User: The target is a FimD/PapC C-terminal domain-containing protein from Burkholderia stagnalis: MRIKFEAEGGGRSAIIRAKTADGQPLPFGAQVFDASNQEVGTVAQAGRIIVRSMKGDLGEFSVKWGDGANAQCRMSIVLPKANENDRSPWTVVDSVCAP

The starting design is a 94-residue minibinder: SKKYKITFSDGSVDYAILFKDMLNLILQRGDKTYLISIYANGKPAILFEIEDKEYQEIKLPKKPLKTIKDIQERLNLVLKKIGFNITAILEEIN

Predicted structure:
Amino acid sequence: MRIKFEAEGGGRSAIIRAKTADGQPLPFGAQVFDASNQEVGTVAQAGRIIVRSMKGDLGEFSVKWGDGANAQCRMSIVLPKANENDRSPWTVVDSVCAP
Amino acid sequence: SKKYKITFSDGSVDYAILFKDMLNLILQRGDKTYLISIYANGKPAILFEIEDKEYQEIKLPKKPLKTIKDIQERLNLVLKKIGFNITAILEEIN
Repeated sequence: MRIKFEAEGGGRSAIIRAKTADGQPLPFGAQVFDASNQEVGTVAQAGRIIVRSMKGDLGEFSVKWGDGANAQCRMSIVLPKANENDRSPWTVVDSVCAP
Repeated sequence: SKKYKITFSDGSVDYAILFKDMLNLILQRGDKTYLISIYANGKPAILFEIEDKEYQEIKLPKKPLKTIKDIQERLNLVLKKIGFNITAILEEIN
């Protein structure tokens, strides 16, 4: 049985295994915003970021868990080329979130 | 987003996040890490194993989920269908 990617209504979804530049996990529950300042995801357990409905393979994000520069970071991801035989609902990538 | 504490029937505790009508729960079981995704609009849930990138769709009757009790009941149906032999109690946290 093949499961359609949630993107039947748009975009690709990703699980981002993200850490700060010094290797620490991001705070649980932090908000993730795209380049248009739209909230597109959140930080789950162990710094894993859940993002839905990416518009393309390149993503630029800010992660915020409070006010001010010391409670946010930025990250970029590049999703691997989708294989037309791969119907996985999630793409797993690694990234570093830095000031 | 809304955060939930989950107390399982085996005594373990974990956490989940509801964002834009999708609840996501990451569970470690043995040497495998799973993402369980449950949708507020009631479409099939997803069990995804993160390291091997294997998944299955968990079909349940489509039913909009409006309350924490609805979400808890849905999660427990998913857990039963995937054979994890545990049940969950959810409470909202800050």

Where do they meet?

Advisor: The binder's strands cover a largely nonpolar site. Binder Tyr15, Ile17 and Phe19 lie over target Phe28 and the stretch from Glu39 to Thr42. Binder Leu35, Phe48 and Ile50 cover a patch formed by target Ile15, Ile50, Trp90 and Val92, while binder Tyr55 meets the target's Arg87 to Pro89 loop. All structures and binding effects here are computed predictions, not experimental findings.

User: True or false: D14K+Y39F strengthens binding to the target.

Advisor: True, predicted binding improves. Binder Asp14 hydrogen-bonds to target Gln45, whereas Lys14 only brushes it. Binder Tyr39 has no lasting contact, and Phe39, lacking the hydroxyl, just reaches target Arg52. Binder Lys3 also loses target Gly29. These contacts don't explain the gain, but the pair becomes the current lead.

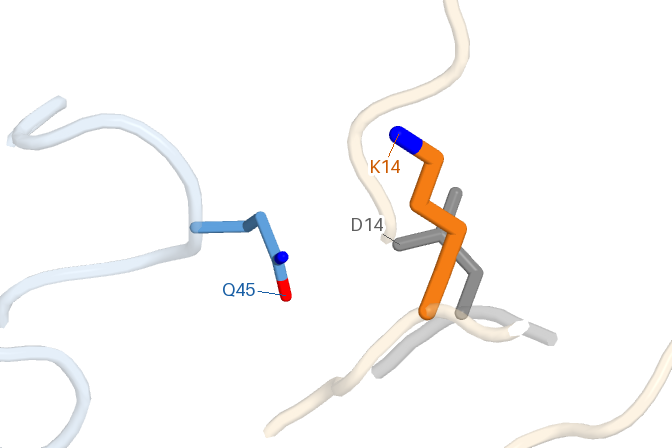
D14K beside target Gln45, with the old side chain in gray, the new one in orange and the target in blue. Each close-up shows one of several predicted models, with close polar atoms joined by dashes; the description keeps to bonds found in a majority of the models.

User: Does I17V+Y55V make this a better binder?

Advisor: No, it is predicted to be far worse. In the lead, binder Ile17 rests on target Phe28 and Thr42, and binder Tyr55 lies along the target loop, hydrogen-bonding to the Arg87 backbone. Valine shortens both side chains and cannot make that bond. The variant cannot be placed reliably on the target, and either substitution could be responsible.

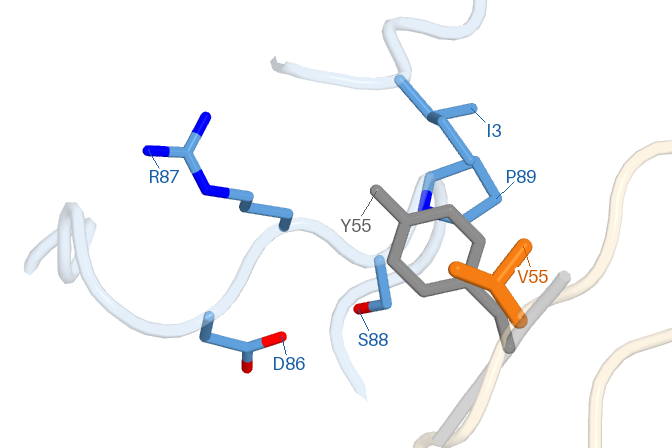
Y55V with target Ile3 and the loop from Asp86 to Pro89.

User: Is N24S+E51Y likely to gain or lose affinity?

Advisor: It is expected to lose a great deal. Binder Asn24 only grazes target Ile50 and Trp90, as binder Glu51 does target Arg48, yet the variant has no dependable binding arrangement. Removing a negative charge near arginine may matter, but such light contacts leave the size of the loss unexplained.

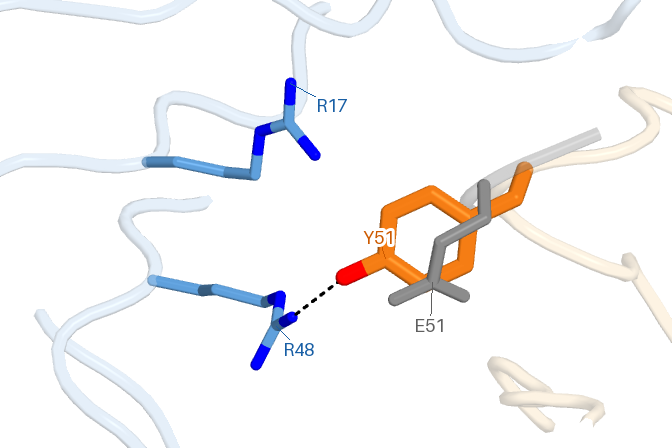
E51Y with target Arg17 and Arg48.

User: Is L35I a stronger or weaker binder than the current lead?

Advisor: Much weaker, by prediction. Binder Leu35 nestles against target Ile15, Ile50 and Trp90, and with isoleucine no convincing complex emerges. The two side chains are equal in size and similarly nonpolar, so shape is the likely issue: isoleucine branches closer to the backbone and may fit this patch poorly.

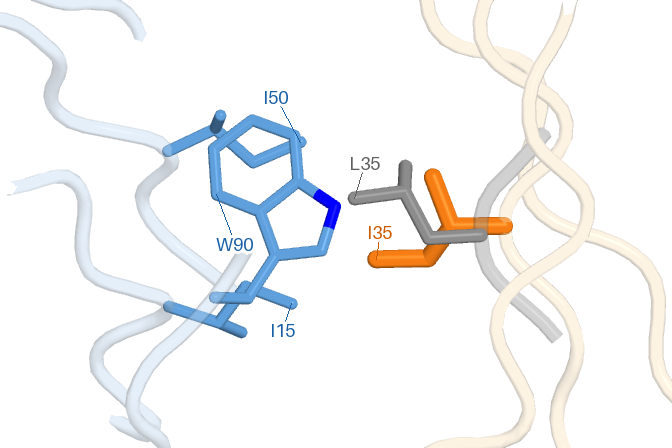
L35I with target Ile15, Ile50 and Trp90.

User: Does I17Y+E57F bind the target more tightly than the current lead?

Advisor: No, modelled binding is far weaker. Unlike isoleucine, binder Tyr17 misses target Phe28 and only skims Thr42. Binder Glu57 lightly touches target Phe5, while Phe57 finds no stable partner. Binder Lys3, Tyr15 and Phe19 also lose their packing against target Phe28, Gln45 and Thr42, respectively, so the bulky tyrosine may be unsettling its neighbors.

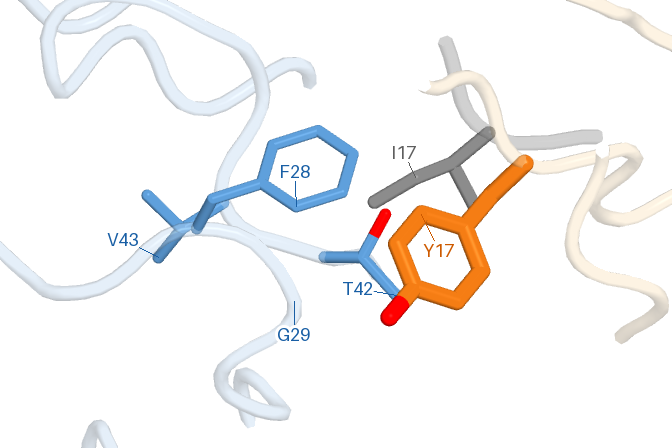
I17Y with target Phe28, Gly29, Thr42 and Val43.

User: True or false: K53N+Y55M strengthens binding.

Advisor: False; predicted binding gets much weaker, and the binder's placement becomes uncertain. Binder Lys53 leans on target Val92, probably through its long hydrocarbon stem, which asparagine lacks. Methionine at binder position 55 offers neither tyrosine's ring nor its hydroxyl to the target loop. This round cannot separate the two effects.

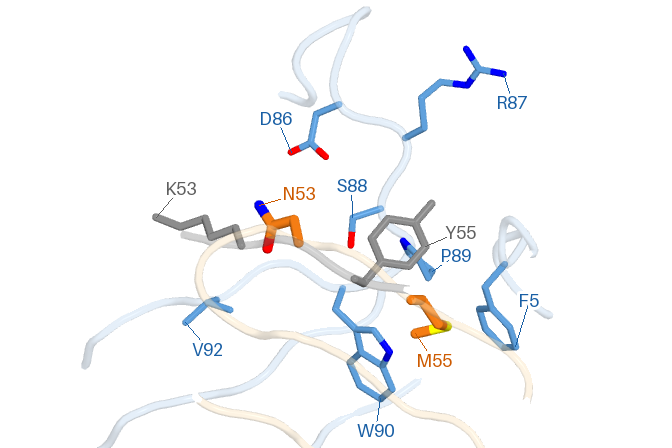
K53N+Y55M with target Phe5, Asp86 to Trp90, and Val92.

User: Does K3Y+I17L improve the binder?

Advisor: No, computed binding is far worse. Binder position 3 trades packing against target Phe28 for a faint touch on Thr42, while binder Leu17 keeps isoleucine's partners and adds target Ala44. The binder shifts, bringing its Phe19 against target Arg52 and its Asp21 into a salt bridge with that arginine. This apparently cannot offset what is lost, including contacts from binder Tyr15, Phe19 and Lys20 to target Gln45, Thr42 and Glu39, respectively.

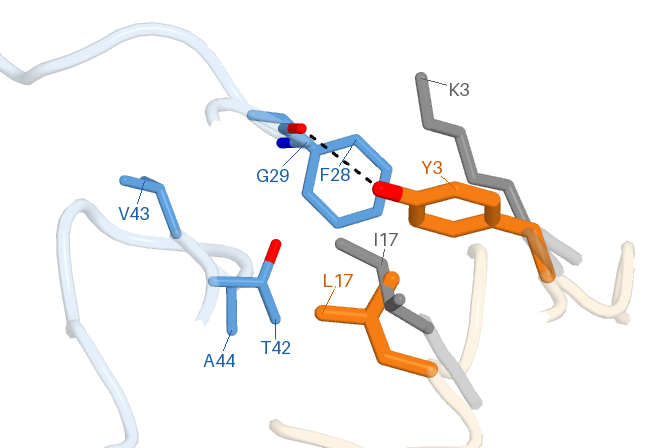
K3Y+I17L with target Phe28, Gly29 and Thr42 to Ala44.

User: Assess whether S1M+Q28E is likely to gain or lose affinity.

Advisor: It is predicted to gain affinity. Binder Ser1 makes no consistent contact, whereas the longer, nonpolar Met1 settles against target Thr42. Binder position 28 has no steady partner as either glutamine or glutamate. The added packing is a plausible reason, though neither substitution is tested alone. Both join the current lead.

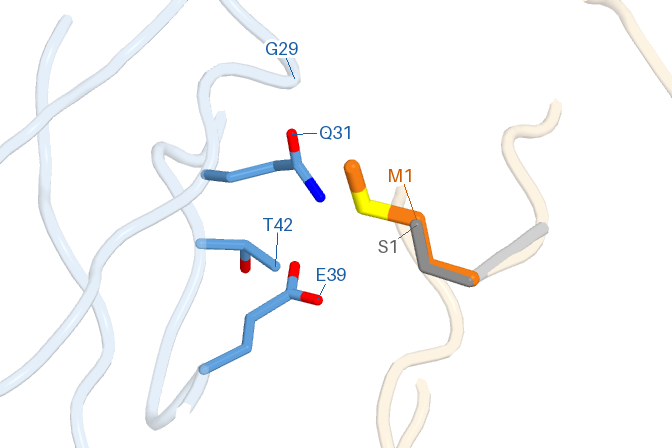
S1M with target Gly29, Gln31, Glu39 and Thr42.

User: Is K53W+Y55M stronger or weaker than this new lead?

Advisor: Far weaker in the prediction, with no trustworthy placement. Tryptophan puts a bulky ring where binder Lys53 meets target Val92, and methionine again replaces the tyrosine bonded to target Arg87. Y55M is the common suspect in both pairings, but position 53 changes each time too.

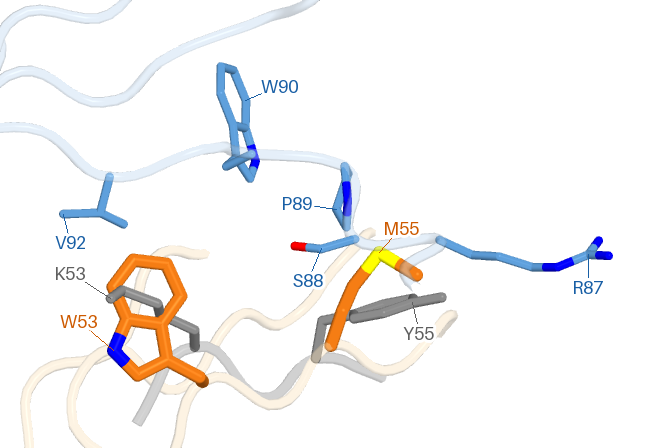
K53W+Y55M laid onto the earlier design's pose, with target Arg87 to Trp90 and Val92.

User: Does A16I+Y55D bind more tightly than the current lead?

Advisor: No, binding is expected to be much weaker, and the complex is poorly defined. Binder Ala16 only grazes target Phe28, and isoleucine adds bulk there. Aspartate replaces the broad ring of binder Tyr55 with a short, charged group, probably a poor match for target Pro89 despite the nearby Arg87.

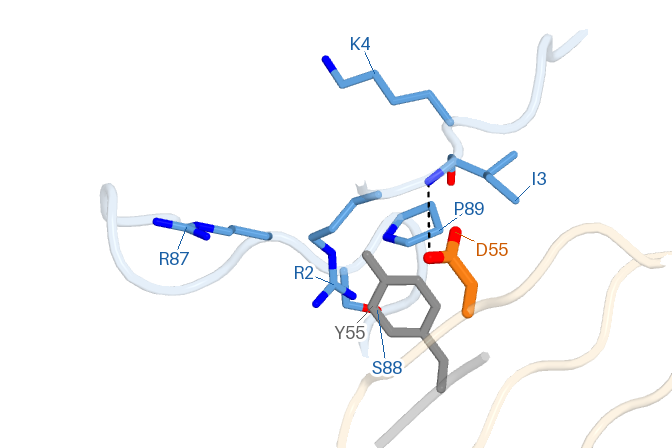
Y55D with target Arg2 to Lys4 and Arg87 to Pro89.

User: True or false: K3Y alone strengthens binding.

Advisor: False; modelled binding falls sharply. Binder Lys3 lies against target Phe28, whereas Tyr3 hydrogen-bonds to the backbone of target Gly29, and the binder moves. New contacts appear, including a salt bridge from binder Glu51 to target Arg48. However, binder Tyr15 loses its packing and backbone hydrogen bond with target Gln45, and binder Phe19 leaves target Thr42. Accommodating the ring seems to cost more than it returns.

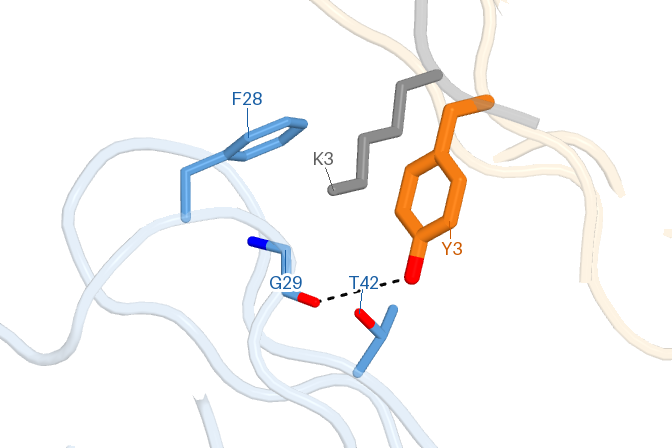
K3Y with target Phe28, Gly29 and Thr42.

User: Does K14F make this a better binder?

Advisor: Yes, it is predicted to. Binder Phe14 only brushes target Gln45, just as lysine does. Elsewhere, binder Met1 gains target Gly29 and binder Ile26 loses target Ala44. Phenylalanine suits a strand and may steady this one, but the contacts offer no clear explanation. The current lead now carries it.

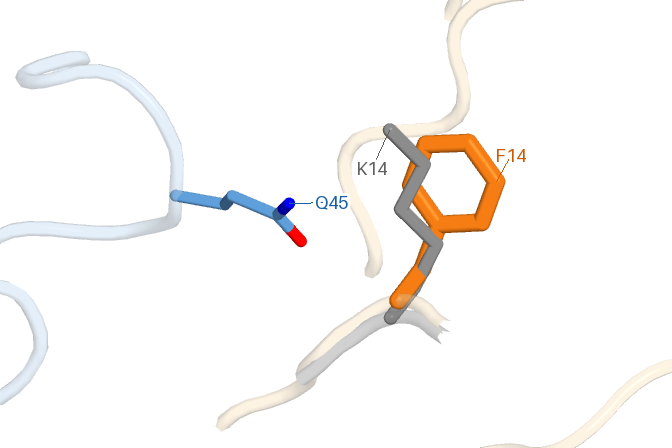
K14F beside target Gln45.

User: Is F19N likely to gain or lose affinity?

Advisor: A large loss is predicted. Binder Phe19 spreads across target Glu39, Val40, Gly41 and Thr42, while the small, polar Asn19 meets target Arg52 instead. Neighboring contacts rearrange: binder Lys20 loses its hydrogen bond to the target's Glu39 backbone, and binder Lys3 leaves target Phe28. This stretch of the target appears to need a broad nonpolar face over it.

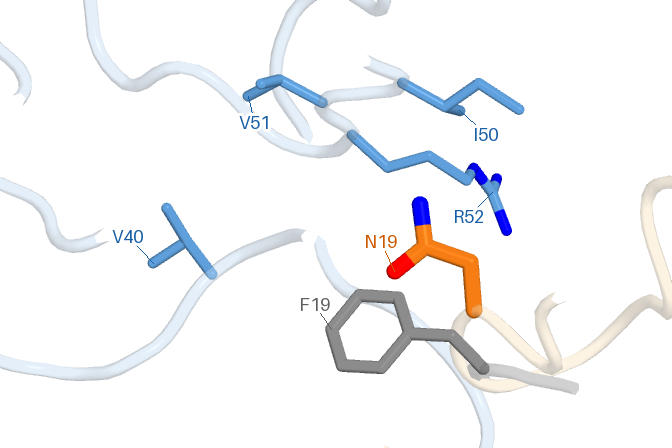
F19N with target Val40, Ile50, Val51 and Arg52, the old binder laid onto the new pose.

User: Is I26G+E28G stronger or weaker than the current lead?

Advisor: Much weaker as computed, with no reliable bound arrangement. Binder Ile26 rests against target Arg48, and binder Glu28 skims target Ala46 and Arg48. Glycine removes both side chains and makes the backbone more flexible, so the strand itself may loosen.

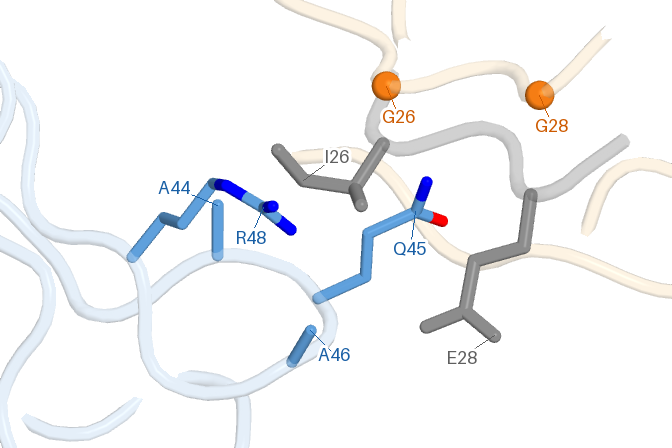
I26G+E28G with target Ala44, Gln45, Ala46 and Arg48.

User: Does F14Q+I26W bind more tightly than the current lead?

Advisor: No, predicted binding is far weaker. Both new side chains actually touch more: binder Gln14 sits against target Gln45, and binder Trp26 keeps target Arg48 while adding Ile15 and Ile50. But binder Met1 and Lys3 lose target Gly29 and Phe28, and binder Glu51 loses its salt bridge to target Arg17. The local gains may come at the expense of the wider fit.

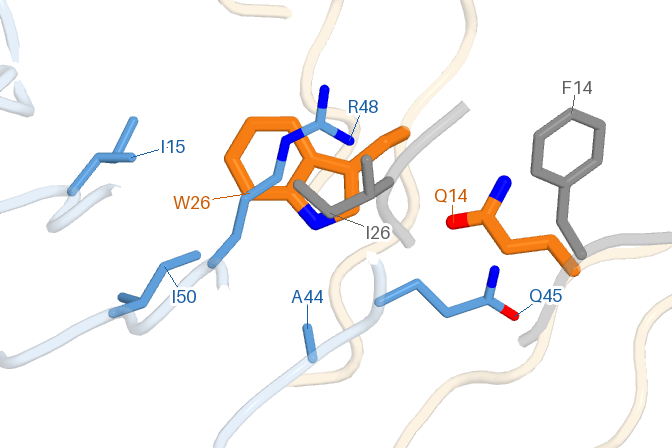
F14Q+I26W with target Ile15, Ala44, Gln45, Arg48 and Ile50.

User: True or false: Y15T+N24I strengthens binding.

Advisor: False; computed binding weakens greatly. Binder Thr15 keeps target Phe28 and the backbone hydrogen bond to Gln45, but lacks tyrosine's packing against that glutamine. Binder Ile24 meets target Trp90 more fully than asparagine does. Among other rearrangements, binder Phe19 loses target Glu39 and Thr42, and binder Met1 loses target Gly29. Those losses may outweigh the new packing, though neither substitution can be singled out.

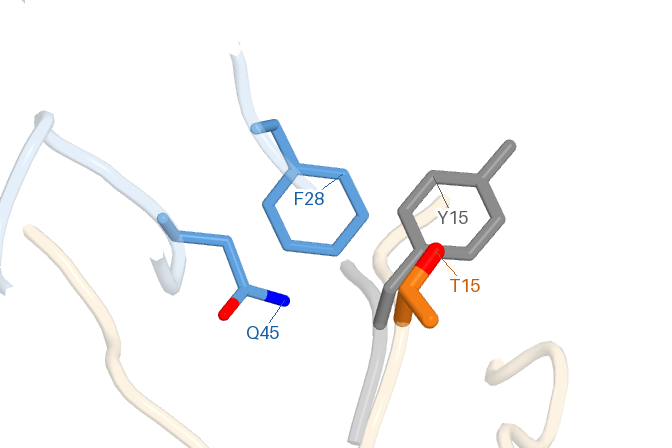
Y15T with target Phe28 and Gln45, the old binder laid onto the new pose.

User: Which design comes out best overall?

Advisor: The one carrying S1M+D14F+Q28E+Y39F, predicted to bind far better than the start: MKKYKITFSDGSVFYAILFKDMLNLILERGDKTYLISIFANGKPAILFEIEDKEYQEIKLPKKPLKTIKDIQERLNLVLKKIGFNITAILEEIN

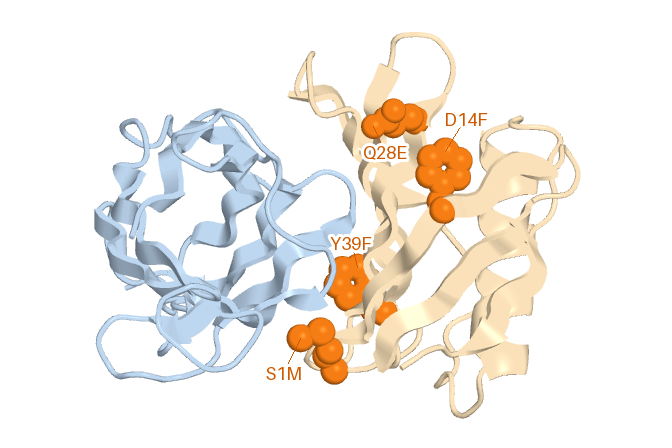
The whole final complex, with the target pale blue, the binder pale orange and side chains that differ from the start as orange spheres.

User: What does this target want from a binder?

Advisor: The predictions favor closely fitted nonpolar contacts. Single substitutions give the clearest evidence, supporting the ring of binder Phe19 over target Glu39 to Thr42, the shape of binder Leu35 against target Ile15, Ile50 and Trp90, and the slender binder Lys3 on target Phe28.

Paired substitutions suggest keeping binder Tyr55 to cover and hydrogen-bond the target loop, binder Tyr15 against target Gln45, and medium-sized aliphatic side chains at binder positions 17 and 26. Binder Met22, Phe48 and Ile50 add nonpolar packing around target Trp90 and Val92, but are never varied.

The predicted gains come at the margins, in designs with methionine at binder position 1 and phenylalanine at 14, alongside Glu28 and Phe39, whose own contributions are unknown. The predictions disfavor shrinking the central aromatics, putting glycines in the strand at 26 and 28, and adding bulk that wins a local contact while displacing established ones.